# Side-chain changes in a minibinder against a bacterial acyltransferase

The target was a bacterial acyltransferase, or possibly one domain of it.

Target sequence: MERCSKNGAISRTALFQTFGNARIRVGRGVWIARGCSLITANHDLANPDVHAEPQNIDLGDHCWLGANVVITPGVVLGPHTVVGANAVVTKGFPEGHCVLGGVPAKVIKRLDNTLEKEADR

Starting 93-residue minibinder: QELDEEFEFIFNELGKKKKAQQIFNLFANVILQKFNIAHLIIPMDKDGNQKLVIKTDDGNRFILEIKKSGKLRYLGDDEKAFKDILKEILKEQ

The predicted pose of the binder on its target:
């Protein structure tokens, strides 16, 4: 049995910032490269004592965040989502099975679900 | 208990030197390398305390709480395994 898909890795320099009751959930086999930031609330720069309402971040199984990726409040990434280095993810991609890139991040390639079906066997 | 006293000493030294996020990253990194992991959850409660919750495939849970004050508590299963992880972190300091 291949077990590499059940383990993950989190860089020592990854930053997790949670506020209020928001939480960051990370599924099985997730890889988070150096310099990534996962932030559950934004400050208002004009009024820094006020936070926008905190929102959860959910990374589905087997997501892979490249170096220096930023995940903003409320983002849900579905399984097998790959995020290219330096991307800023500002909306959810709950279907997964895709490669995201850019600022703001958008789908640059879709992945085949065949691998997930074979793992279920 | 002996474990509680050793944890308090070790946690005080870590809390003096490192921010909560650095402590979370150190523990998560070691645990993810040593165990087959089902889930990693990083919740925050209403009082500003933070928790790192790691569920392993065998149903074990490693739960590290960092109080707003900087004080550390272990709330998970298998204190012996957690103590060994803590010792490994201290060797790398």
């Amino acid at each position: 049995m291949e077990r590499c898909s059940k383990n993950g890795a989190i860089s020592r320099t990854a930053l997790f910032q949670t506020f209020g009751n928001a939480r960051i959930r990370v599924g099985r086999g997730v890889w988070i490269a150096r310099g990534c930031s996962l932030i559950t609330a934004n400050h208002d720069l004009a009024n820094p004592d006020v936070h926008a309402e905190p929102q959860n971040i959910d990374l589905g199984d087997h997501c892979w965040l490249g170096a220096n990726v930023v995940i903003t409040p409320g983002v849900v990434l579905g399984p097998h989502t790959v995020v290219g280095a330096n991307a800023v993810v500002t909306k959810g991609f709950p279907e997964g099975h895709c490669v995201l890139g850019g600022v703001p991040a958008k789908v640059i390639k879709r992945l085949d679900n065949t691998l997930e079906k074979e793992a279920d066997r | 208990q002996e474990l509680d006293e050793e944890f308090e000493f070790i946690f005080n030294e870590l809390g003096k030197k490192k921010k909560a996020q650095q402590i979370f990253n150190l523990f998560a990194n070691v645990i993810l390398q040593k165990f087959n992991i089902a889930h990693l959850i990083i919740p925050m409660d209403k009082d500003g305390n933070q928790k790192l919750v790691i569920k392993t495939d065998d149903g074990n849970r490693f739960i590290l709480e960092i109080k707003k004050s900087g004080k550390l508590r272990y709330l998970g299963d298998d204190e012996k395994a957690f103590k060994d992880i803590l010792k490994e972190i201290l060797k790398e300091q």

The site lay near the target's N-terminus and comprised a loop running through Asn7, Ile10 and Arg12, a short strand carrying Leu15 and Phe16, and a strand from Arg23 to Val26, followed by Gly27 and Arg28. In the starting model, the binder's helix 2 lay along the loop and its strand 1 paired with the target's Ile24 and Val26.

All structures and effects were computed, by comparing predicted interfaces, and none was measured. Each mutant was made from and judged against the parent, meaning the best design up to that point.

## Strand 1 and the target's strand edge

L40E, in strand 1, was predicted to be harmful. Leu40 had rested against the target's Val26 and paired with its backbone, whereas the glutamate mutant could not be placed on the target with confidence. A charge probably suited this nonpolar spot poorly, and leucine stayed.

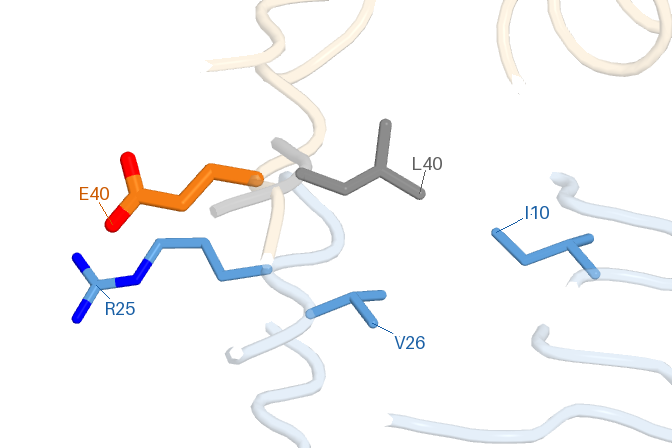
L40E, overlaid on the parent's pose, with the old side chain in gray, the new one in orange and the target's Ile10, Arg25 and Val26 in blue. In every panel, a dashed line is a polar contact in that particular model; the description keeps to bonds found in a majority of the models.

A38E, at the start of the same strand, was predicted to be helpful. Ala38 had only grazed the target's Gly27 and Arg28. Glu38 paired backbone to backbone with Arg28, and the binder's Ile37 gained a backbone hydrogen bond to that residue too. The strand pairing thus lengthened, perhaps encouraged by an acidic side chain near arginine, although no salt bridge appeared from Glu38. This mutant became the parent.

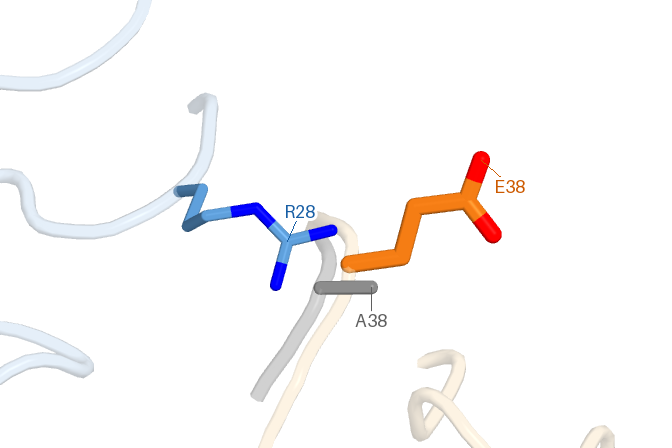
A38E beside the target's Arg28.

Combining L32Q in helix 2 with L40Q in strand 1 was predicted to be harmful. Gln32 kept a backbone hydrogen bond to the target's Asn7 but gave up leucine's packing against Ala9 and Ile10. Gln40 lost its hold on the target's Val26, and the binder's Glu38 and Ile41 lost contacts as well. Both changes put polar groups on nonpolar surface, so either could have been responsible. Neither was kept.

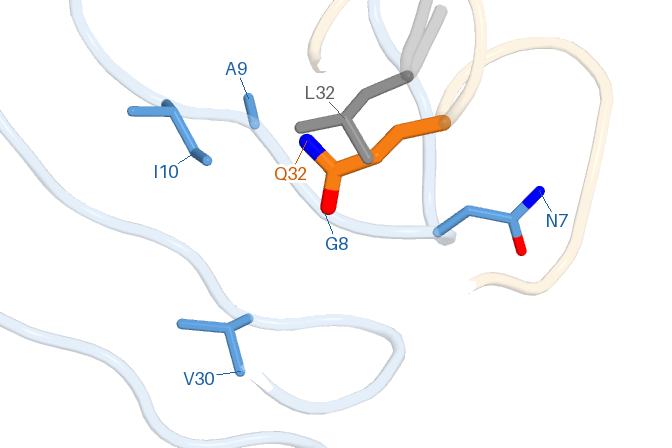
L32Q with the target's Asn7, Gly8, Ala9, Ile10 and Val30.

## Helix 2, the connecting loop and strand 1

F35Y, in the loop after helix 2, was predicted to be harmless. Either residue bonded to the target's Asn7 through its backbone, which presumably left the added hydroxyl little to do. The parent was unchanged.

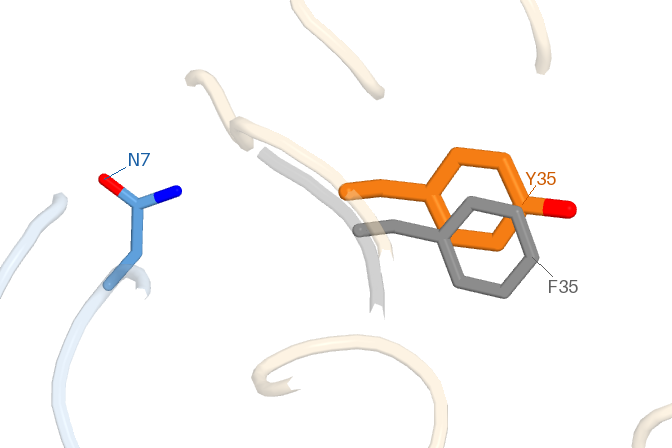
F35Y near the target's Asn7.

A mutant with Q21E and L32V in helix 2 and N36D in the loop was also predicted to be harmless. Glu21 still touched the target's Leu15 but lost glutamine's packing and hydrogen bond at Phe16. Val32 lost the bond to the target's Asn7 yet covered Gly8, Ala9 and Ile10. Asp36 made a backbone bond to Asn7, which Asn36 had only brushed. Gains and losses may have cancelled, and the changes were not carried forward.

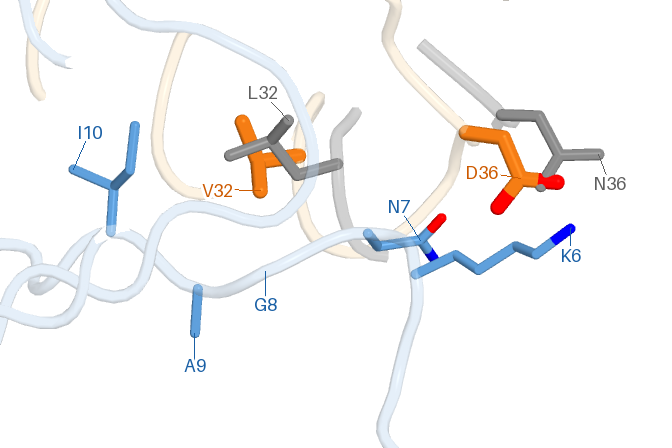
L32V and N36D along the target's Lys6, Asn7, Gly8, Ala9 and Ile10.

I42M in strand 1, together with D57E in a later loop, was predicted to be harmful. Met42 kept the backbone pairing with the target's Ile24 and the packing on Phe16, but lost isoleucine's contact with Thr18. Glu57 preserved the salt bridge to the target's Arg28, while the binder's Ile37 lost its bond there. The more flexible side chains may have fitted less snugly, and both were dropped.

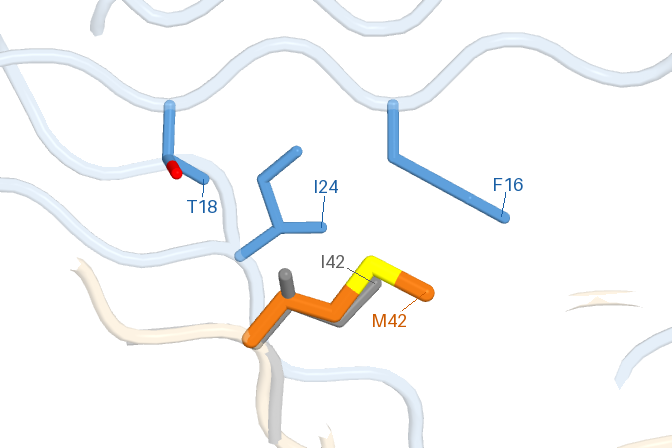
I42M with the target's Phe16, Thr18 and Ile24.

N29F in helix 2 and N36R in the loop were together predicted to be very harmful. Asn29 had lain against the target's Ile10 and hydrogen-bonded to its backbone, while Asn36 had hardly reached Asn7. The mutant had no reliable docked position and was discarded. A bulky ring unable to make that hydrogen bond was a plausible cause, though the arginine could not be excluded.

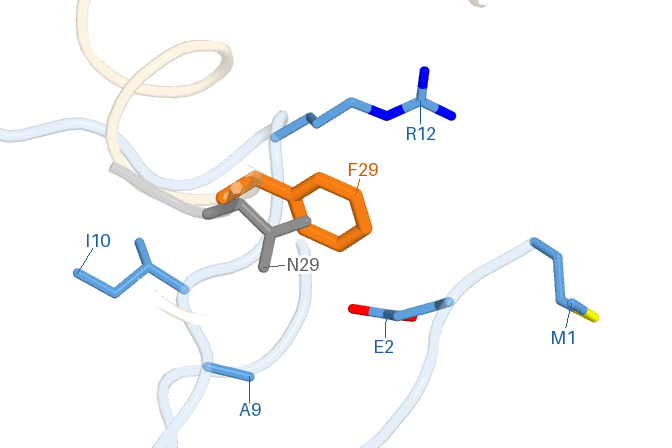
N29F with the target's Met1, Glu2, Ala9, Ile10 and Arg12.

H39E and P43Y, both in strand 1, were predicted to be very helpful. His39 had leaned on the target's Arg25, and Glu39 added a salt bridge to that packing. Pro43 had made only glancing contacts, whereas Tyr43 lay against the target's Arg23. Acidic and aromatic side chains both complement arginine, and removing a proline may also have regularized the strand. Their shares could not be separated, and both entered the parent.

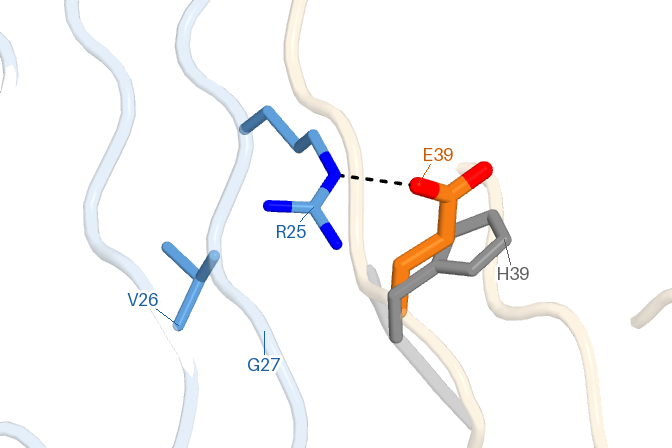
H39E facing the target's Arg25, Val26 and Gly27.

## Around the target's N-terminal loop

The loop change N36K was predicted to be harmless. Lysine traded asparagine's hydrogen bond to the target's Asn7 for packing, and the binder's Ile37 lost its backbone bond to Asn7. Those bonds seemed to matter little, but the change offered no advantage and was left out.

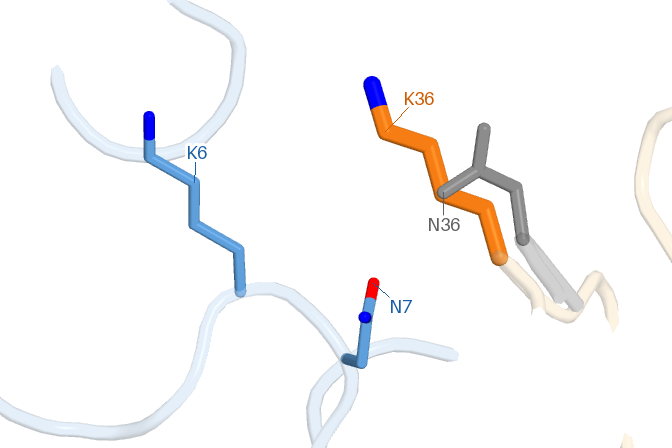
N36K near the target's Lys6 and Asn7.

F35Q, next door in the loop, was likewise predicted to be harmless. The backbone bond to the target's Asn7 survived removal of the ring, although the binder's Asn36 and Ile37 lost their bonds to Asn7. As with tyrosine, the side chain appeared unimportant here. The parent kept Phe35.

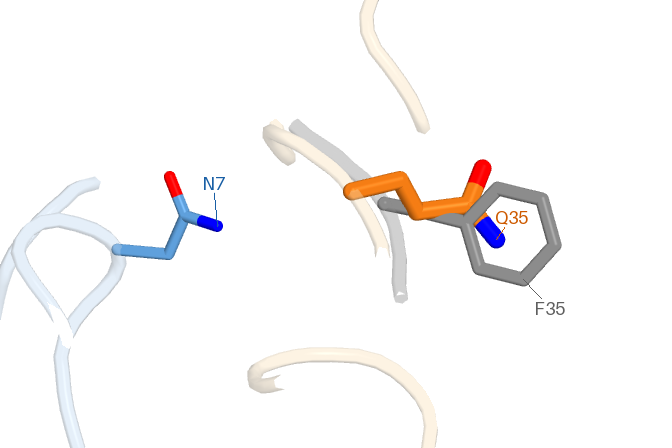
F35Q beside the target's Asn7.

In helix 2, N25V was predicted to be harmless. Asn25 had hydrogen-bonded to the backbone of the target's Ser11, Arg12 and Ala14. Valine could not do so, but packed against Ile10, Arg12 and Phe16. Nonpolar contact apparently made up for the polar network without surpassing it, so asparagine remained.

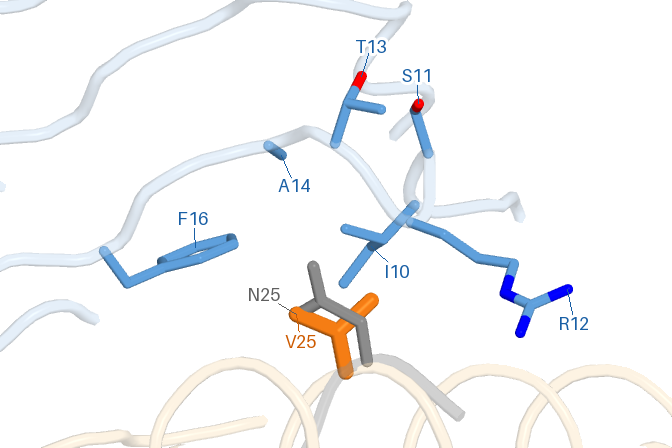
N25V among the target's Ile10, Ser11, Arg12, Thr13, Ala14 and Phe16.

## The faces toward Ile10, Phe16 and Val26

Q21E in helix 2, I37V in the loop and I42F in strand 1 were jointly predicted to be helpful. Glu21 again touched the target's Leu15 and lost Phe16, and Val37 gave up the backbone bonds to Asn7 and Arg28. Phe42 retained isoleucine's packing on the target's Phe16 and its pairing with Ile24. The contacts did not explain the gain, though a larger ring might have filled the space beside Phe16 better. All three changes were carried forward.

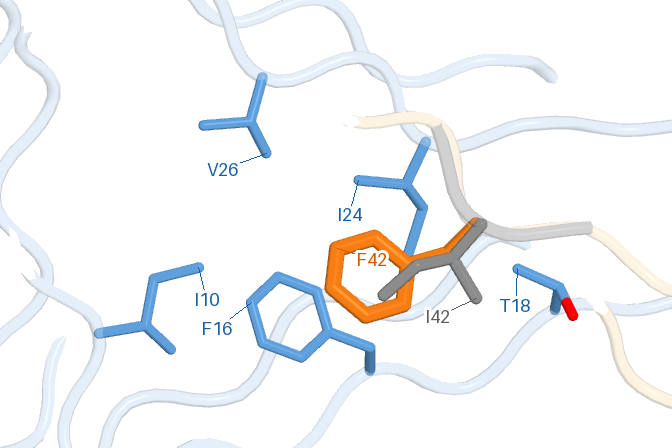
I42F with the target's Ile10, Phe16, Thr18, Ile24 and Val26.

The combination of L26N in helix 2, L40N in strand 1 and the loop change D57N was predicted to be very harmful. Asn26 touched the target's Arg12 as leucine had. Asn40 still paired with the backbone of the target's Val26 but no longer packed against it, and neutral Asn57 lost aspartate's salt bridge to Arg28. The mutant was set aside. It fitted a need for nonpolar bulk at binder position 40, but did not isolate that effect.

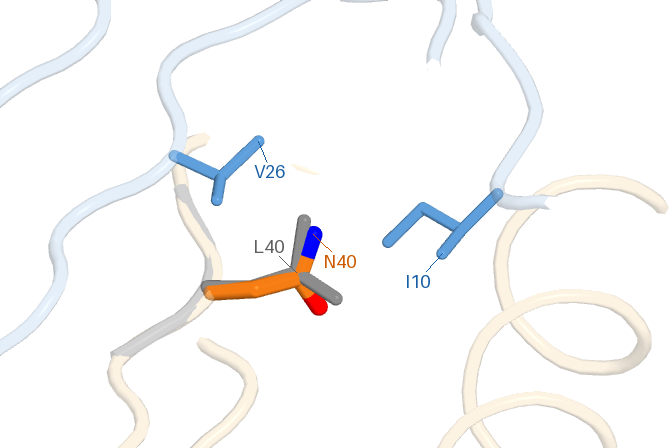
L40N beside the target's Ile10 and Val26.

N29S in helix 2 with V53E in strand 2 was predicted to be harmless. Serine lost asparagine's packing on the target's Ile10 but kept the hydrogen bond to its backbone, and the binder's Leu40 now touched Ile10. Binder position 53 had no lasting target contact before or after. A small hydrogen-bond donor seemed sufficient at position 29, and the parent stood.

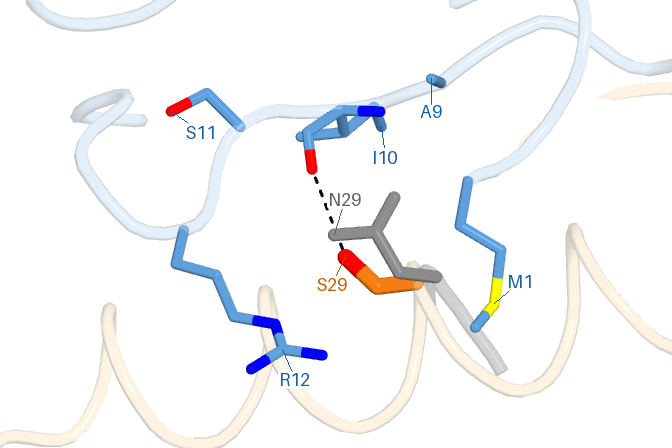
N29S with the target's Met1, Ala9, Ile10, Ser11 and Arg12.

Pairing N25Y in helix 2 with Y43Q in strand 1 was predicted to be harmful. Tyr25 packed against the target's Arg12, Ala14 and Phe16 and bonded to the backbone of the latter two, but lost asparagine's bonds to Ser11 and Arg12. The binder's Glu21 left the target's Leu15, while Gln43 still touched Arg23. Crowding by the new ring or removal of the old one could have caused the decline, and neither change was retained.

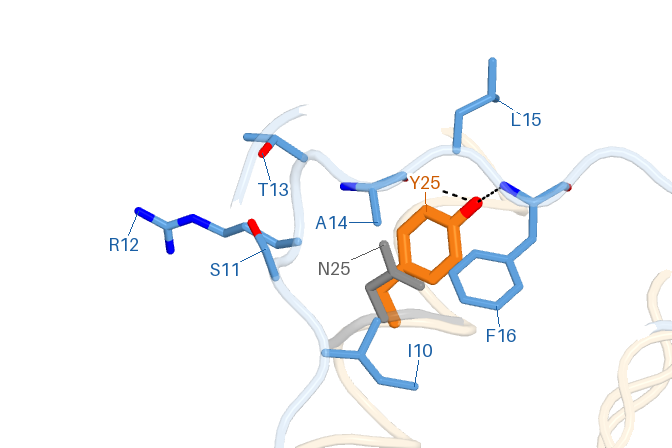
N25Y with the target's Ile10, Ser11, Arg12, Thr13, Ala14, Leu15 and Phe16.

## Along strand 1 and back to helix 2

E39S and M44K, both in strand 1, were predicted to be harmless. Ser39 lost the salt bridge and packing with the target's Arg25, though the binder's Ile41 took up contact there. Lys44 bonded to the backbone of the target's Thr18, which methionine had merely skimmed. Either these gains compensated or the salt bridge was worth less than it looked. The parent was kept.

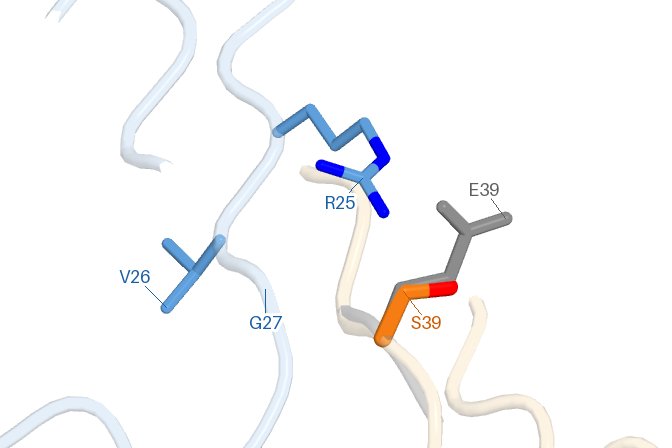
E39S facing the target's Arg25, Val26 and Gly27.

N29L in helix 2 with V37Y in the loop was predicted to be very harmful. Tyr37 reached much more of the target than valine had, packing on Asn7, Gly27 and Arg28 and bonding to the backbone of Gly27 and Val30. Leu29, however, lost the hydrogen bond to the target's Ile10, and the binder's Asn25 and Leu32 shed contacts. Either change might have shifted helix 2, although the result echoed the earlier mutant with a nonpolar residue at position 29. Both were dropped.

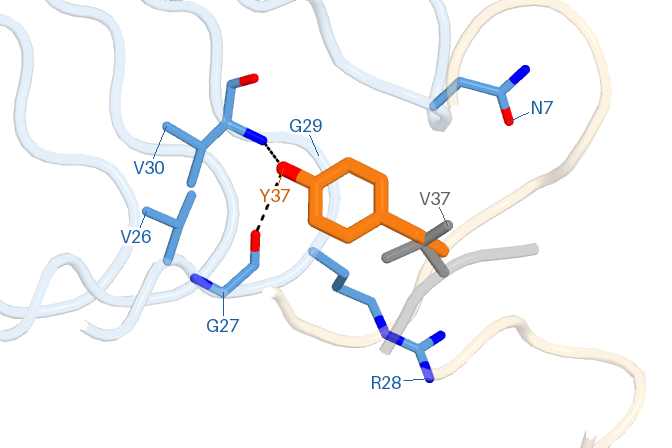
V37Y with the target's Asn7, Val26, Gly27, Arg28, Gly29 and Val30.

Reverting a strand 1 position with F42I was predicted to be harmful. Isoleucine still contacted the target's Phe16 and Ile24, but the binder's Glu21 lost the target's Leu15, and its Leu32 and Phe35 lost contacts with Asn7. This single change isolated a predicted benefit of phenylalanine, whose ring may have helped seat the whole binder. Phe42 stayed.

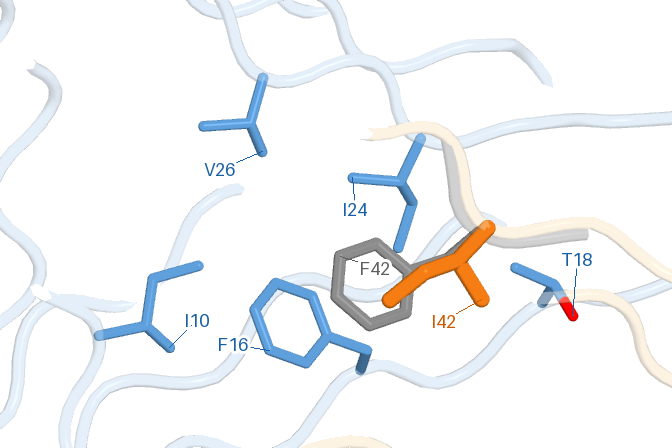
F42I with the target's Ile10, Phe16, Thr18, Ile24 and Val26.

L32V in helix 2, N36K in the loop and M44K in strand 1 were together predicted to be harmless. Val32 left the target's Asn7 and Ala9 but packed on Gly8 and Ile10, and both lysines stayed as peripheral as the residues they replaced. The binder's Asn29 gained contacts with the target's Arg12 while losing its packing on Ile10. A smaller nonpolar residue again seemed adequate at position 32, and the parent was unchanged.

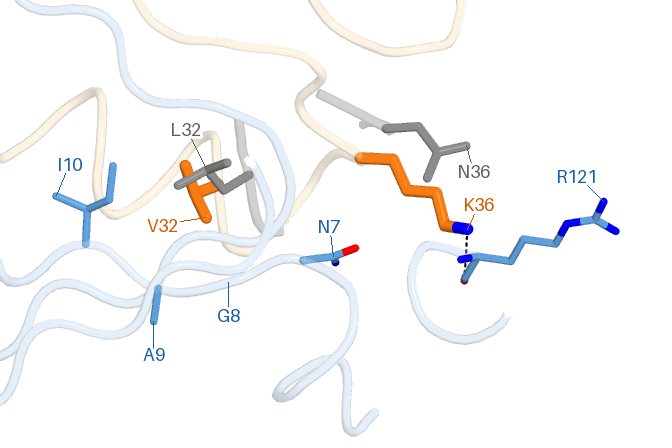
L32V and N36K with the target's Asn7, Gly8, Ala9, Ile10 and Arg121.

## The complex as a whole

The best design carried Q21E, I37V, A38E, H39E, I42F and P43Y. It was predicted to be far better than the start, with a confidently modelled interface.

Final sequence: QELDEEFEFIFNELGKKKKAEQIFNLFANVILQKFNVEELIFYMDKDGNQKLVIKTDDGNRFILEIKKSGKLRYLGDDEKAFKDILKEILKEQ

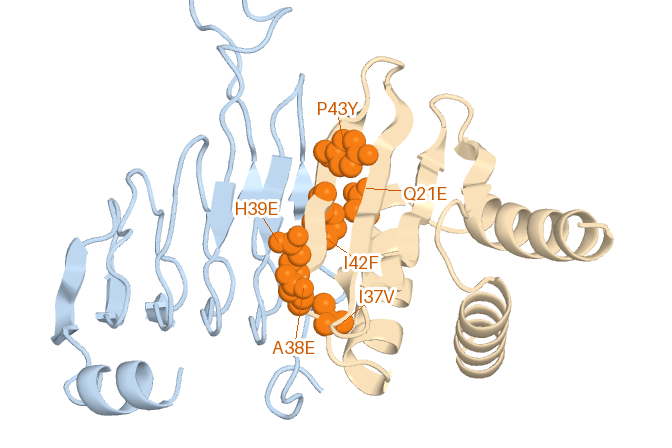
The final complex, with the target in pale blue, the binder in pale orange and side chains differing from the start as orange spheres.

The predictions favored a binder strand paired with the backbone of the target's Ile24, Val26 and Arg28. Along it, they favored leucine at position 40 against the target's Val26, phenylalanine at 42 against Phe16, and glutamate at 38 beside Arg28. The target's arginines were met by the binder's Tyr43 (Arg23), Glu39 (Arg25), Asp57 (Arg28) and Glu92 (Arg12), although none of these contacts was tested alone and Glu39 was replaceable in one combination.

On the binder's helix 2, the predictions favored a small hydrogen-bond donor at position 29 for the backbone of the target's Ile10, a compact asparagine or valine at 25, and leucine or valine at 32. Binder positions 35, 36 and 44 tolerated varied side chains. The clearest thing to avoid was a polar or charged residue at position 40. On evidence from combined changes only, the predictions also disfavored large nonpolar residues at 29, glutamine at 32, bulky rings at 25 or 37, and loss of the charge at 57.